Designing a minibinder against a bacterial DUF2241 protein

A tryptophan at the start of a short helix was the landmark of this site, lying beside an exposed β-strand and across from a loop bearing two tyrosines. The target was a bacterial DUF2241 domain-containing protein, and the binder an 80-residue miniprotein. All structures and binding effects here came from computation rather than measurement.

Target sequence: MSGEKNLDKLIASMSPELLEDKYIFHSVADIDWASIAKLIPKGVFQEKEGMTLIINEQTAIDSGIHYDQLYRCITLNVHSSLEAVGLTAAFSNVLTKHNISANVVAGYYHDHIFVADKDAQRALTALTSLSLEMAADTKL

Starting binder: SSEAADRLIEMLRDNPGEPRLVFRFPADEERDVWAALAEFLDEQLALLGSDEALVDPTRVNLFWEDDGQGIATVDPPYPN

In silico complex, binder last:
Amino acid sequence: MSGEKNLDKLIASMSPELLEDKYIFHSVADIDWASIAKLIPKGVFQEKEGMTLIINEQTAIDSGIHYDQLYRCITLNVHSSLEAVGLTAAFSNVLTKHNISANVVAGYYHDHIFVADKDAQRALTALTSLSLEMAADTKL
Amino acid sequence: SSEAADRLIEMLRDNPGEPRLVFRFPADEERDVWAALAEFLDEQLALLGSDEALVDPTRVNLFWEDDGQGIATVDPPYPN
Repeated sequence: MSGEKNLDKLIASMSPELLEDKYIFHSVADIDWASIAKLIPKGVFQEKEGMTLIINEQTAIDSGIHYDQLYRCITLNVHSSLEAVGLTAAFSNVLTKHNISANVVAGYYHDHIFVADKDAQRALTALTSLSLEMAADTKL
Repeated sequence: SSEAADRLIEMLRDNPGEPRLVFRFPADEERDVWAALAEFLDEQLALLGSDEALVDPTRVNLFWEDDGQGIATVDPPYPN
């Protein structure tokens, strides 16, 4: 059961960081990679309805792209791995308990959590508290 | 010139259907990397369905991490 102690240590050392930039999610129905590239997206994801782009707020404004909601990104600075069973469930449960909706992107080294701008500080505080409580329990 | 863009395109050509490709580029090359990637993906889109296609540009998932550390996946690594 090597995952359980690793999970506790991963939670204790998550080191959540609220990134400075603001982002929007924008959907395009027609795939035109030249047009997409000009937006320098942070992420591109294929969906049934088209491609979803994560775009910096200023780029969206400069490009005349309309959006209803601003997002912030919280990066978990711990290196997650295939052995990180349960990490996503742990931070998702905390956010759910605070009624915070999140979009999670699993990067190569880190997990990235996108939350509404209005929820960003509450989300950061909740994740930081979870990490500190776990660190106290595991004596990290 | 963009050596990072050339390496990214070479990785994509050499690893068709790779579920996750990780590449890195300096932050100041971001526009050049995107321009080269877009040109390659638009070329592949024109080839879609032929024997010459290497990747499916309608099924590309990309995420940039830590100032230009990118993760790219093409062809069906993501079930619905």

The binder's second strand paired with the target's exposed strand, L62 and W64 making backbone hydrogen bonds to target V44 and K42. Binder A38, L41, D42 and L62 surrounded the landmark tryptophan, W33. Farther along, binder F63 lay against the target's sheet and E65 reached the loop carrying target Y108 and Y109. Each round began from the best design so far, the parent sequence.

The first round combined V22W and P57W, and predicted binding was essentially unchanged. Binder W22 rested against target Y108, which valine had only grazed, but W57 gave up the proline's contacts with target W33. Binder R20 and T58 also lost contacts, so gains and losses may have cancelled. Neither substitution was kept.

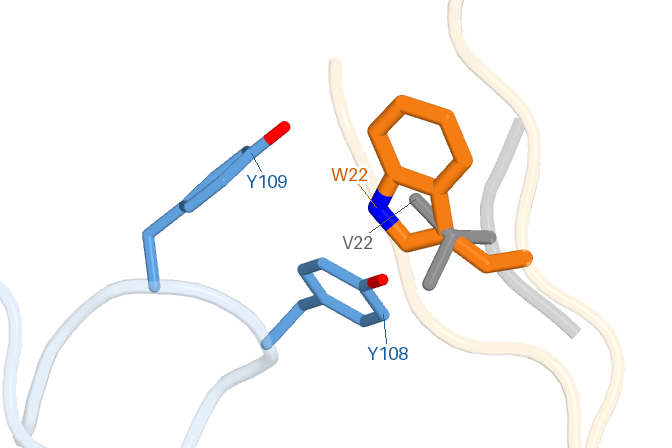
V22W beside target Y108 and Y109, with the old side chain gray, the new one orange and target residues blue. The close-ups each come from a single predicted structure, whose polar contacts are dashed; a bond that most other predictions lack is treated as absent in the text.

With L62D and F63M, predicted affinity decreased sharply, and the binder could no longer be placed reliably. L62 had touched target W33 and V44, while F63 had covered target K42, F45, V105, H112 and F114. Burying a carboxylate in the leucine's place was probably costly, though losing the aromatic ring may also have mattered.

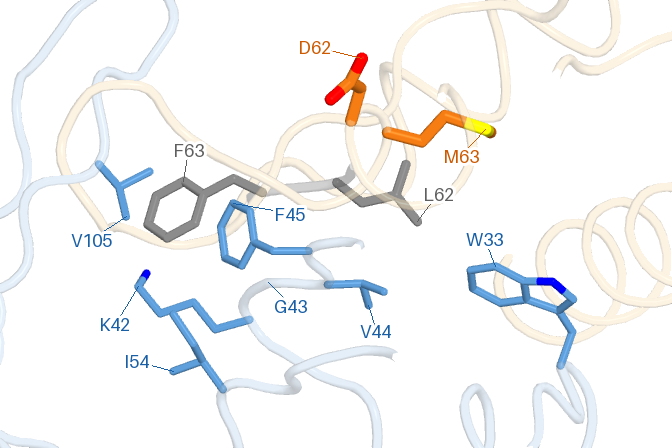
L62D and F63M laid onto the parent's pose, near target W33, V44, F45 and V105.

Next came P16A and P79L, which made predicted binding stronger. Neither loop position held a steady target contact before or after. Elsewhere, binder V60 gained a backbone hydrogen bond to target Q46, and binder E65 and I71 met target Y109, while a few other contacts disappeared. The benefit was presumably indirect, and both substitutions entered the parent sequence.

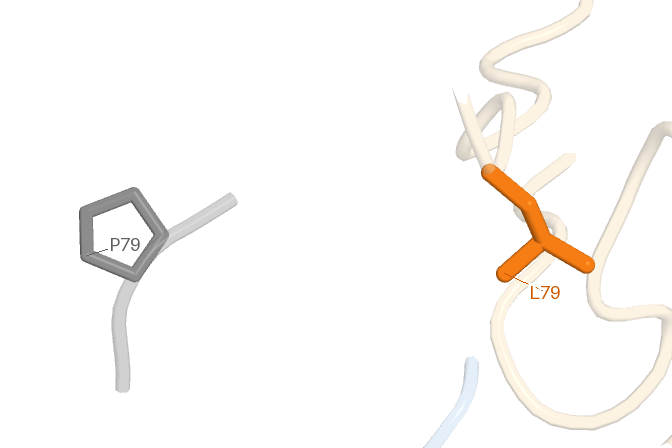
P79L, with the old binder laid onto the new pose and no target residue near enough to draw.

R24K left predicted affinity about where it was. The arginine, on the binder's first strand, had only brushed target Y109, and the lysine made no lasting contact, so there was apparently little to lose. The parent kept its arginine.

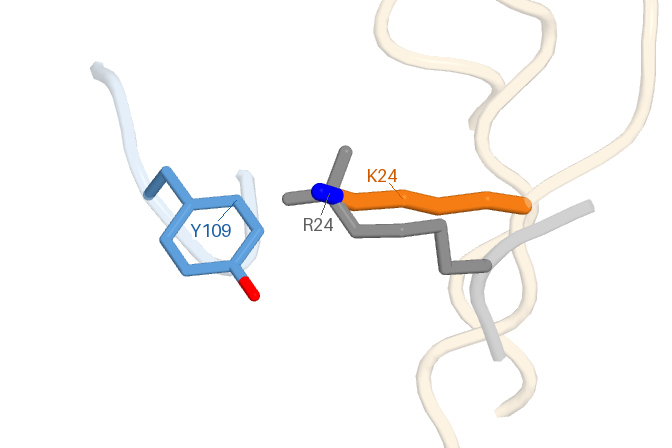
R24K near target Y109.

Round five paired L62I with E65V, and predicted binding was weaker. Isoleucine preserved the backbone bond to target V44 and the contact with W33, but no longer packed against V44. Valine still touched target H112 but lost the glutamate's hydrogen bonds to that residue and to the backbone of Y108, Y109 and H110. Either loss could have been responsible.

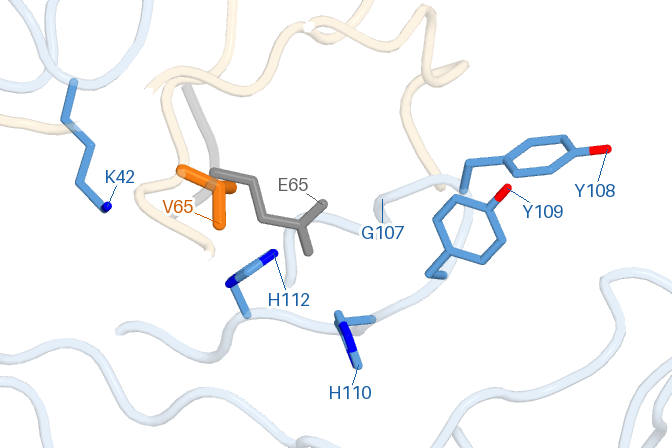
E65V among target G107, Y108, Y109, H110 and H112.

The single substitution D42N greatly decreased predicted affinity, leaving no dependable model of the complex. The aspartate had hydrogen-bonded to the backbone of target W33 and A34, despite the nearby negative charge of target D32. The first turn of a helix exposes amide groups and carries a partial positive charge, so a carboxylate probably capped it much better than neutral asparagine could.

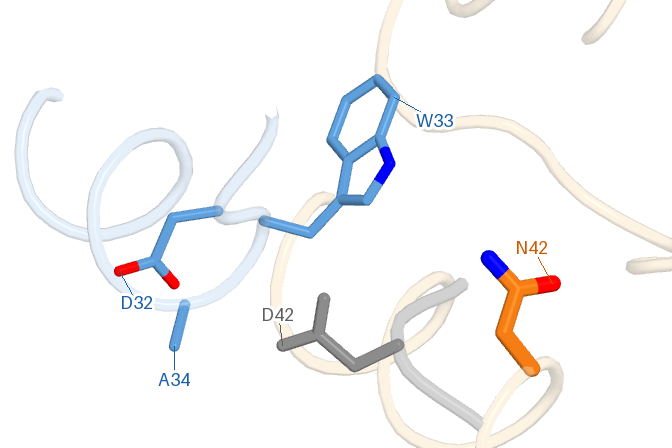
D42N laid onto the parent's pose, beside target D32, W33 and A34.

I71M, on the binder's third strand, made no appreciable difference to predicted binding. Methionine leaned on target Y109 as isoleucine had, suggesting that either hydrophobic side chain would serve. The parent sequence stood.

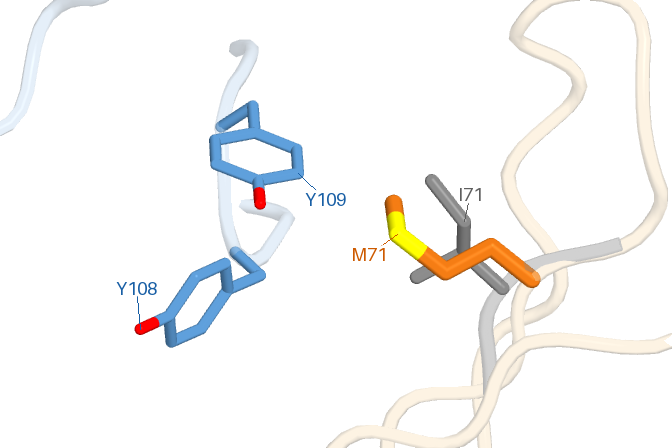
I71M next to target Y108 and Y109.

After L41H, predicted binding was much weaker. The histidine, on the binder's second helix, still touched target W33, but binder V60 lost its bond to target Q46 and binder L62 its packing against target V44. A polar ring likely fitted poorly in this hydrophobic cluster and disturbed the neighboring strand.

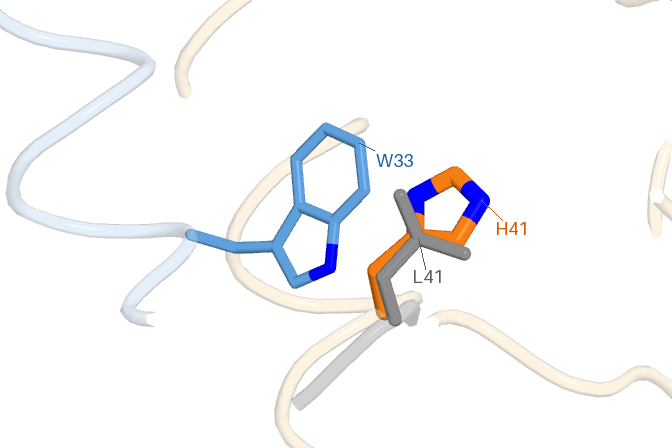
L41H against target W33.

Round nine introduced F63E and I71G, and predicted affinity decreased steeply. No trustworthy bound arrangement emerged. A charge had replaced the ring covering target V105 and F114, while glycine removed the side chain touching target Y109 and may have loosened the binder's sheet. The two effects could not be separated.

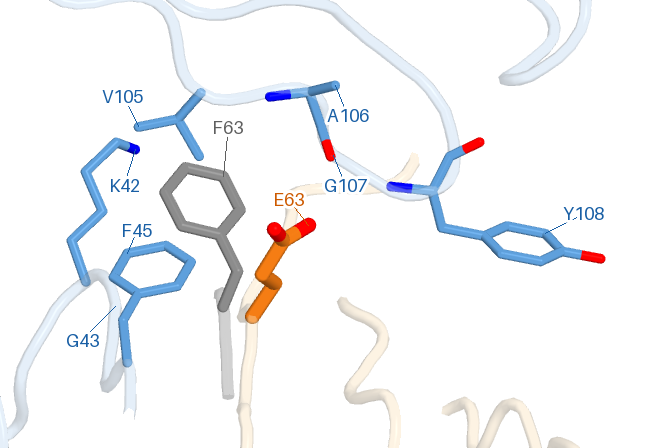
F63E with target K42, F45, V105 and their neighbors.

V55I and P77V together increased predicted affinity and were carried forward. Neither position touched the target steadily in either design. Binder W34 picked up target I36, binder P57 traded packing on target W33 for a backbone hydrogen bond, and binder E65 lost some loop contacts. These mixed shifts did not clearly explain the gain.

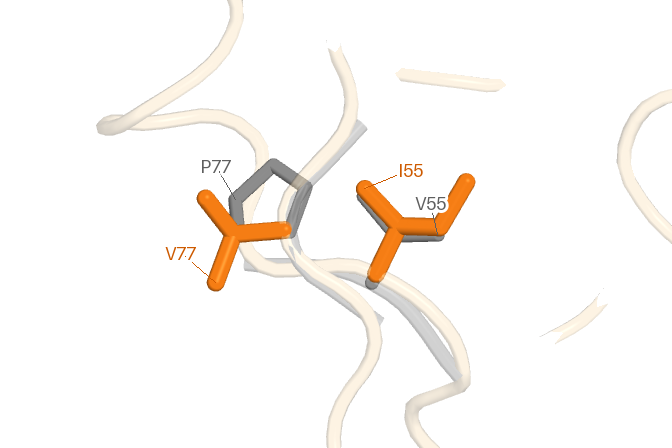
V55I and P77V, with no target residue close enough to show.

When D42L was combined with F63L, predicted binding became far weaker. The binder adopted a different placement, with L42 against target L132 and E133, and L63 just skimming target S13, S15 and N77. Removing both the helix cap and the aromatic ring probably left too little to hold it at the original site.

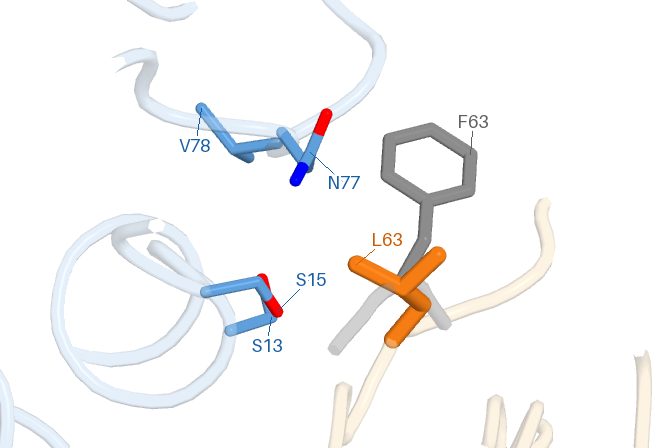
F63L, with the old binder laid onto the new pose, near target S13, S15, N77 and V78.

P76I gave stronger predicted binding and joined the parent sequence. Neither residue at this position engaged the target, but binder D75 gained a hydrogen bond to the backbone of target Y108, binder R20 settled against that tyrosine, and binder L79 reached target Q46. Proline lacks an amide hydrogen and suits strands poorly, so isoleucine may have regularized the third strand and positioned its neighbors.

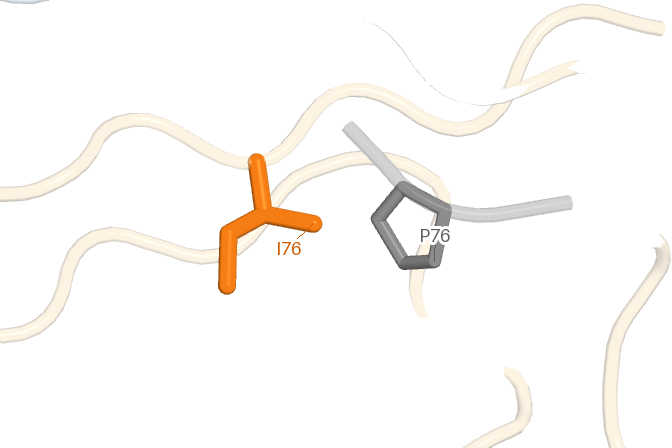
P76I, with the old binder laid onto the new pose and no target residue within drawing range.

Predicted affinity held level with V22L and T58R, and neither was adopted. Leucine touched target Y109 as well as Y108, while arginine lay against target I31 as threonine had. The extra contact brought no evident advantage.

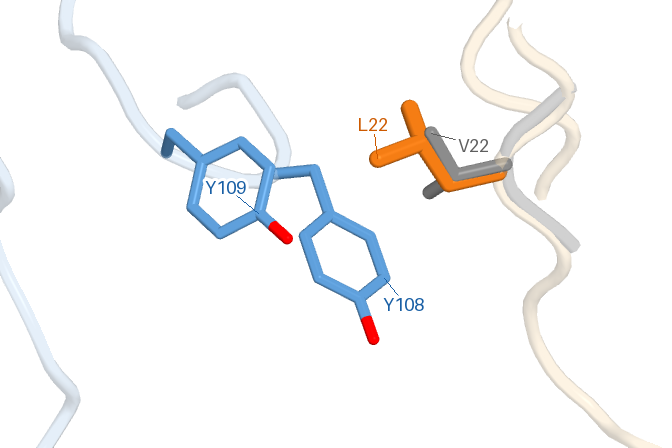
V22L alongside target Y108 and Y109.

Round fourteen tried R31K and D75Y, with little effect on predicted binding. Lysine kept only a trace of the arginine's contact with target I40. Tyrosine exchanged the aspartate's hydrogen bond for packing against target G107 and Y108, and binder R20 lost its hold on Y108. It looked like an even trade, and the parent was retained.

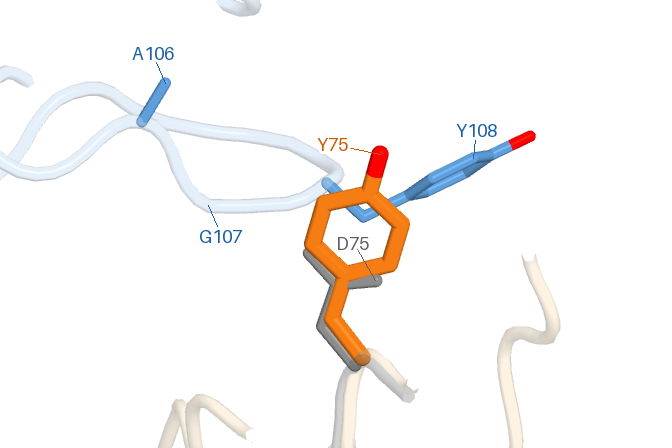
D75Y by target A106, G107 and Y108.

For L45M with L79F, predicted affinity was about the same as the parent's. Methionine made fuller contact with target I31, and phenylalanine took the leucine's place against target Q46. Larger side chains seemed to add little at these margins, and neither was kept.

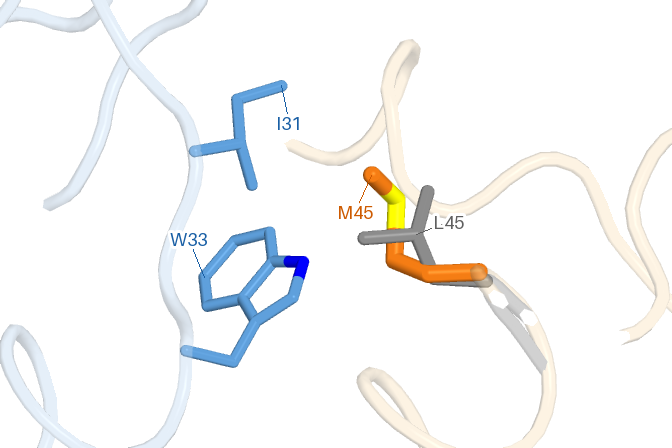
L45M near target I31 and W33.

R20V and V60L produced no clear change in predicted binding and were not carried forward. Leucine kept the backbone bond to target Q46 and added contact with W33, whereas the short valine scarcely reached target Y108, where arginine had rested. One may have offset the other.

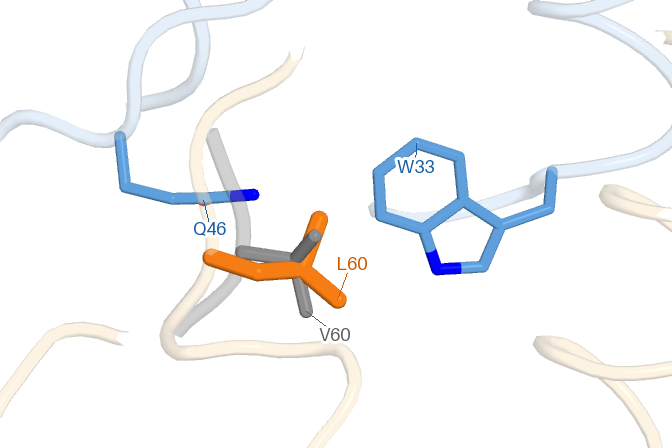
V60L with target W33 and Q46.

W64F was neutral for predicted affinity, and the parent sequence stayed as it was. Phenylalanine retained both the packing and the hydrogen bonds with target K42. Those bonds came from the binder's backbone, which probably explained why the smaller ring was tolerated.

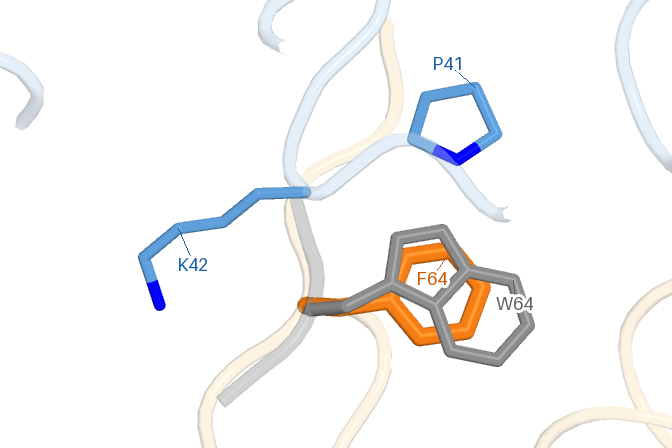
W64F beside target P41 and K42.

V77P and L79P restored two starting prolines, and predicted affinity decreased. Position 77 remained out of contact, while position 79 lost target Q46. Binder W34 and P57 also lost hydrogen bonds to target P41 and W33, respectively, although some packing appeared elsewhere. The prolines may have constrained the binder's tail unfavorably, consistent with the earlier gains when they were replaced.

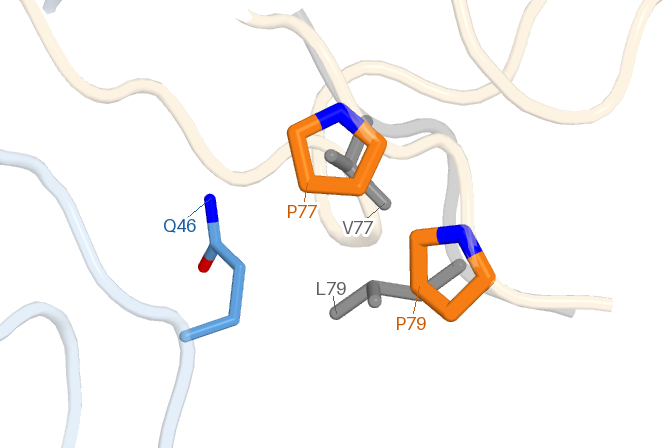
V77P and L79P, shown with target Q46.

The best design was therefore the one from round twelve, carrying P16A, V55I, P76I, P77V and L79 in place of P79. Its predicted binding was much stronger than that of the starting binder, and its interface was modelled with confidence.

Final binder: SSEAADRLIEMLRDNAGEPRLVFRFPADEERDVWAALAEFLDEQLALLGSDEALIDPTRVNLFWEDDGQGIATVDIVYLN

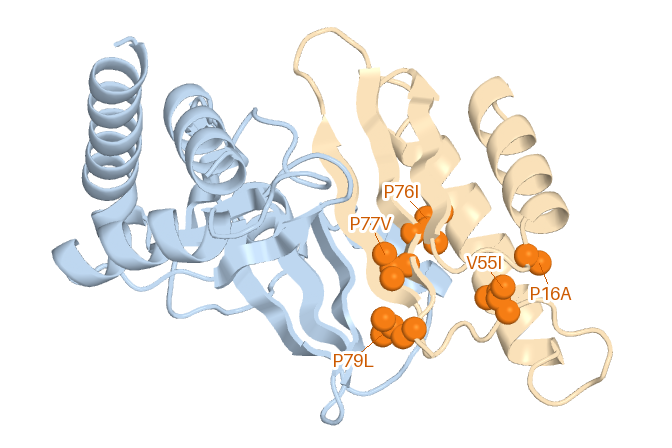
The final complex, with the target pale blue, the binder pale orange and side chains that differ from the start as orange spheres.

Against this target, the predictions favored a binder that paired a strand with target K42 through Q46, enclosed target W33 in hydrophobic side chains and capped its helix with a carboxylate. Single substitutions made the clearest case for aspartate at binder position 42 and leucine at 41. Paired substitutions supported, less directly, leucine at 62, an aromatic ring at 63 and glutamate at 65, although that glutamate only packed against target H112 in the final model. Binder W34 also covered the target's helix, but was never varied.

The predictions disfavored neutralizing the cap or putting polar or charged groups into the hydrophobic center, and extra bulk around target I31, Y108 and Y109 brought no clear return. Every gain in predicted binding came from a round that left the central residues intact and replaced at least one proline with no steady target contact. The favored binder thus had aliphatic residues instead of prolines at positions 76, 77 and 79, a benefit isolated only for P76I.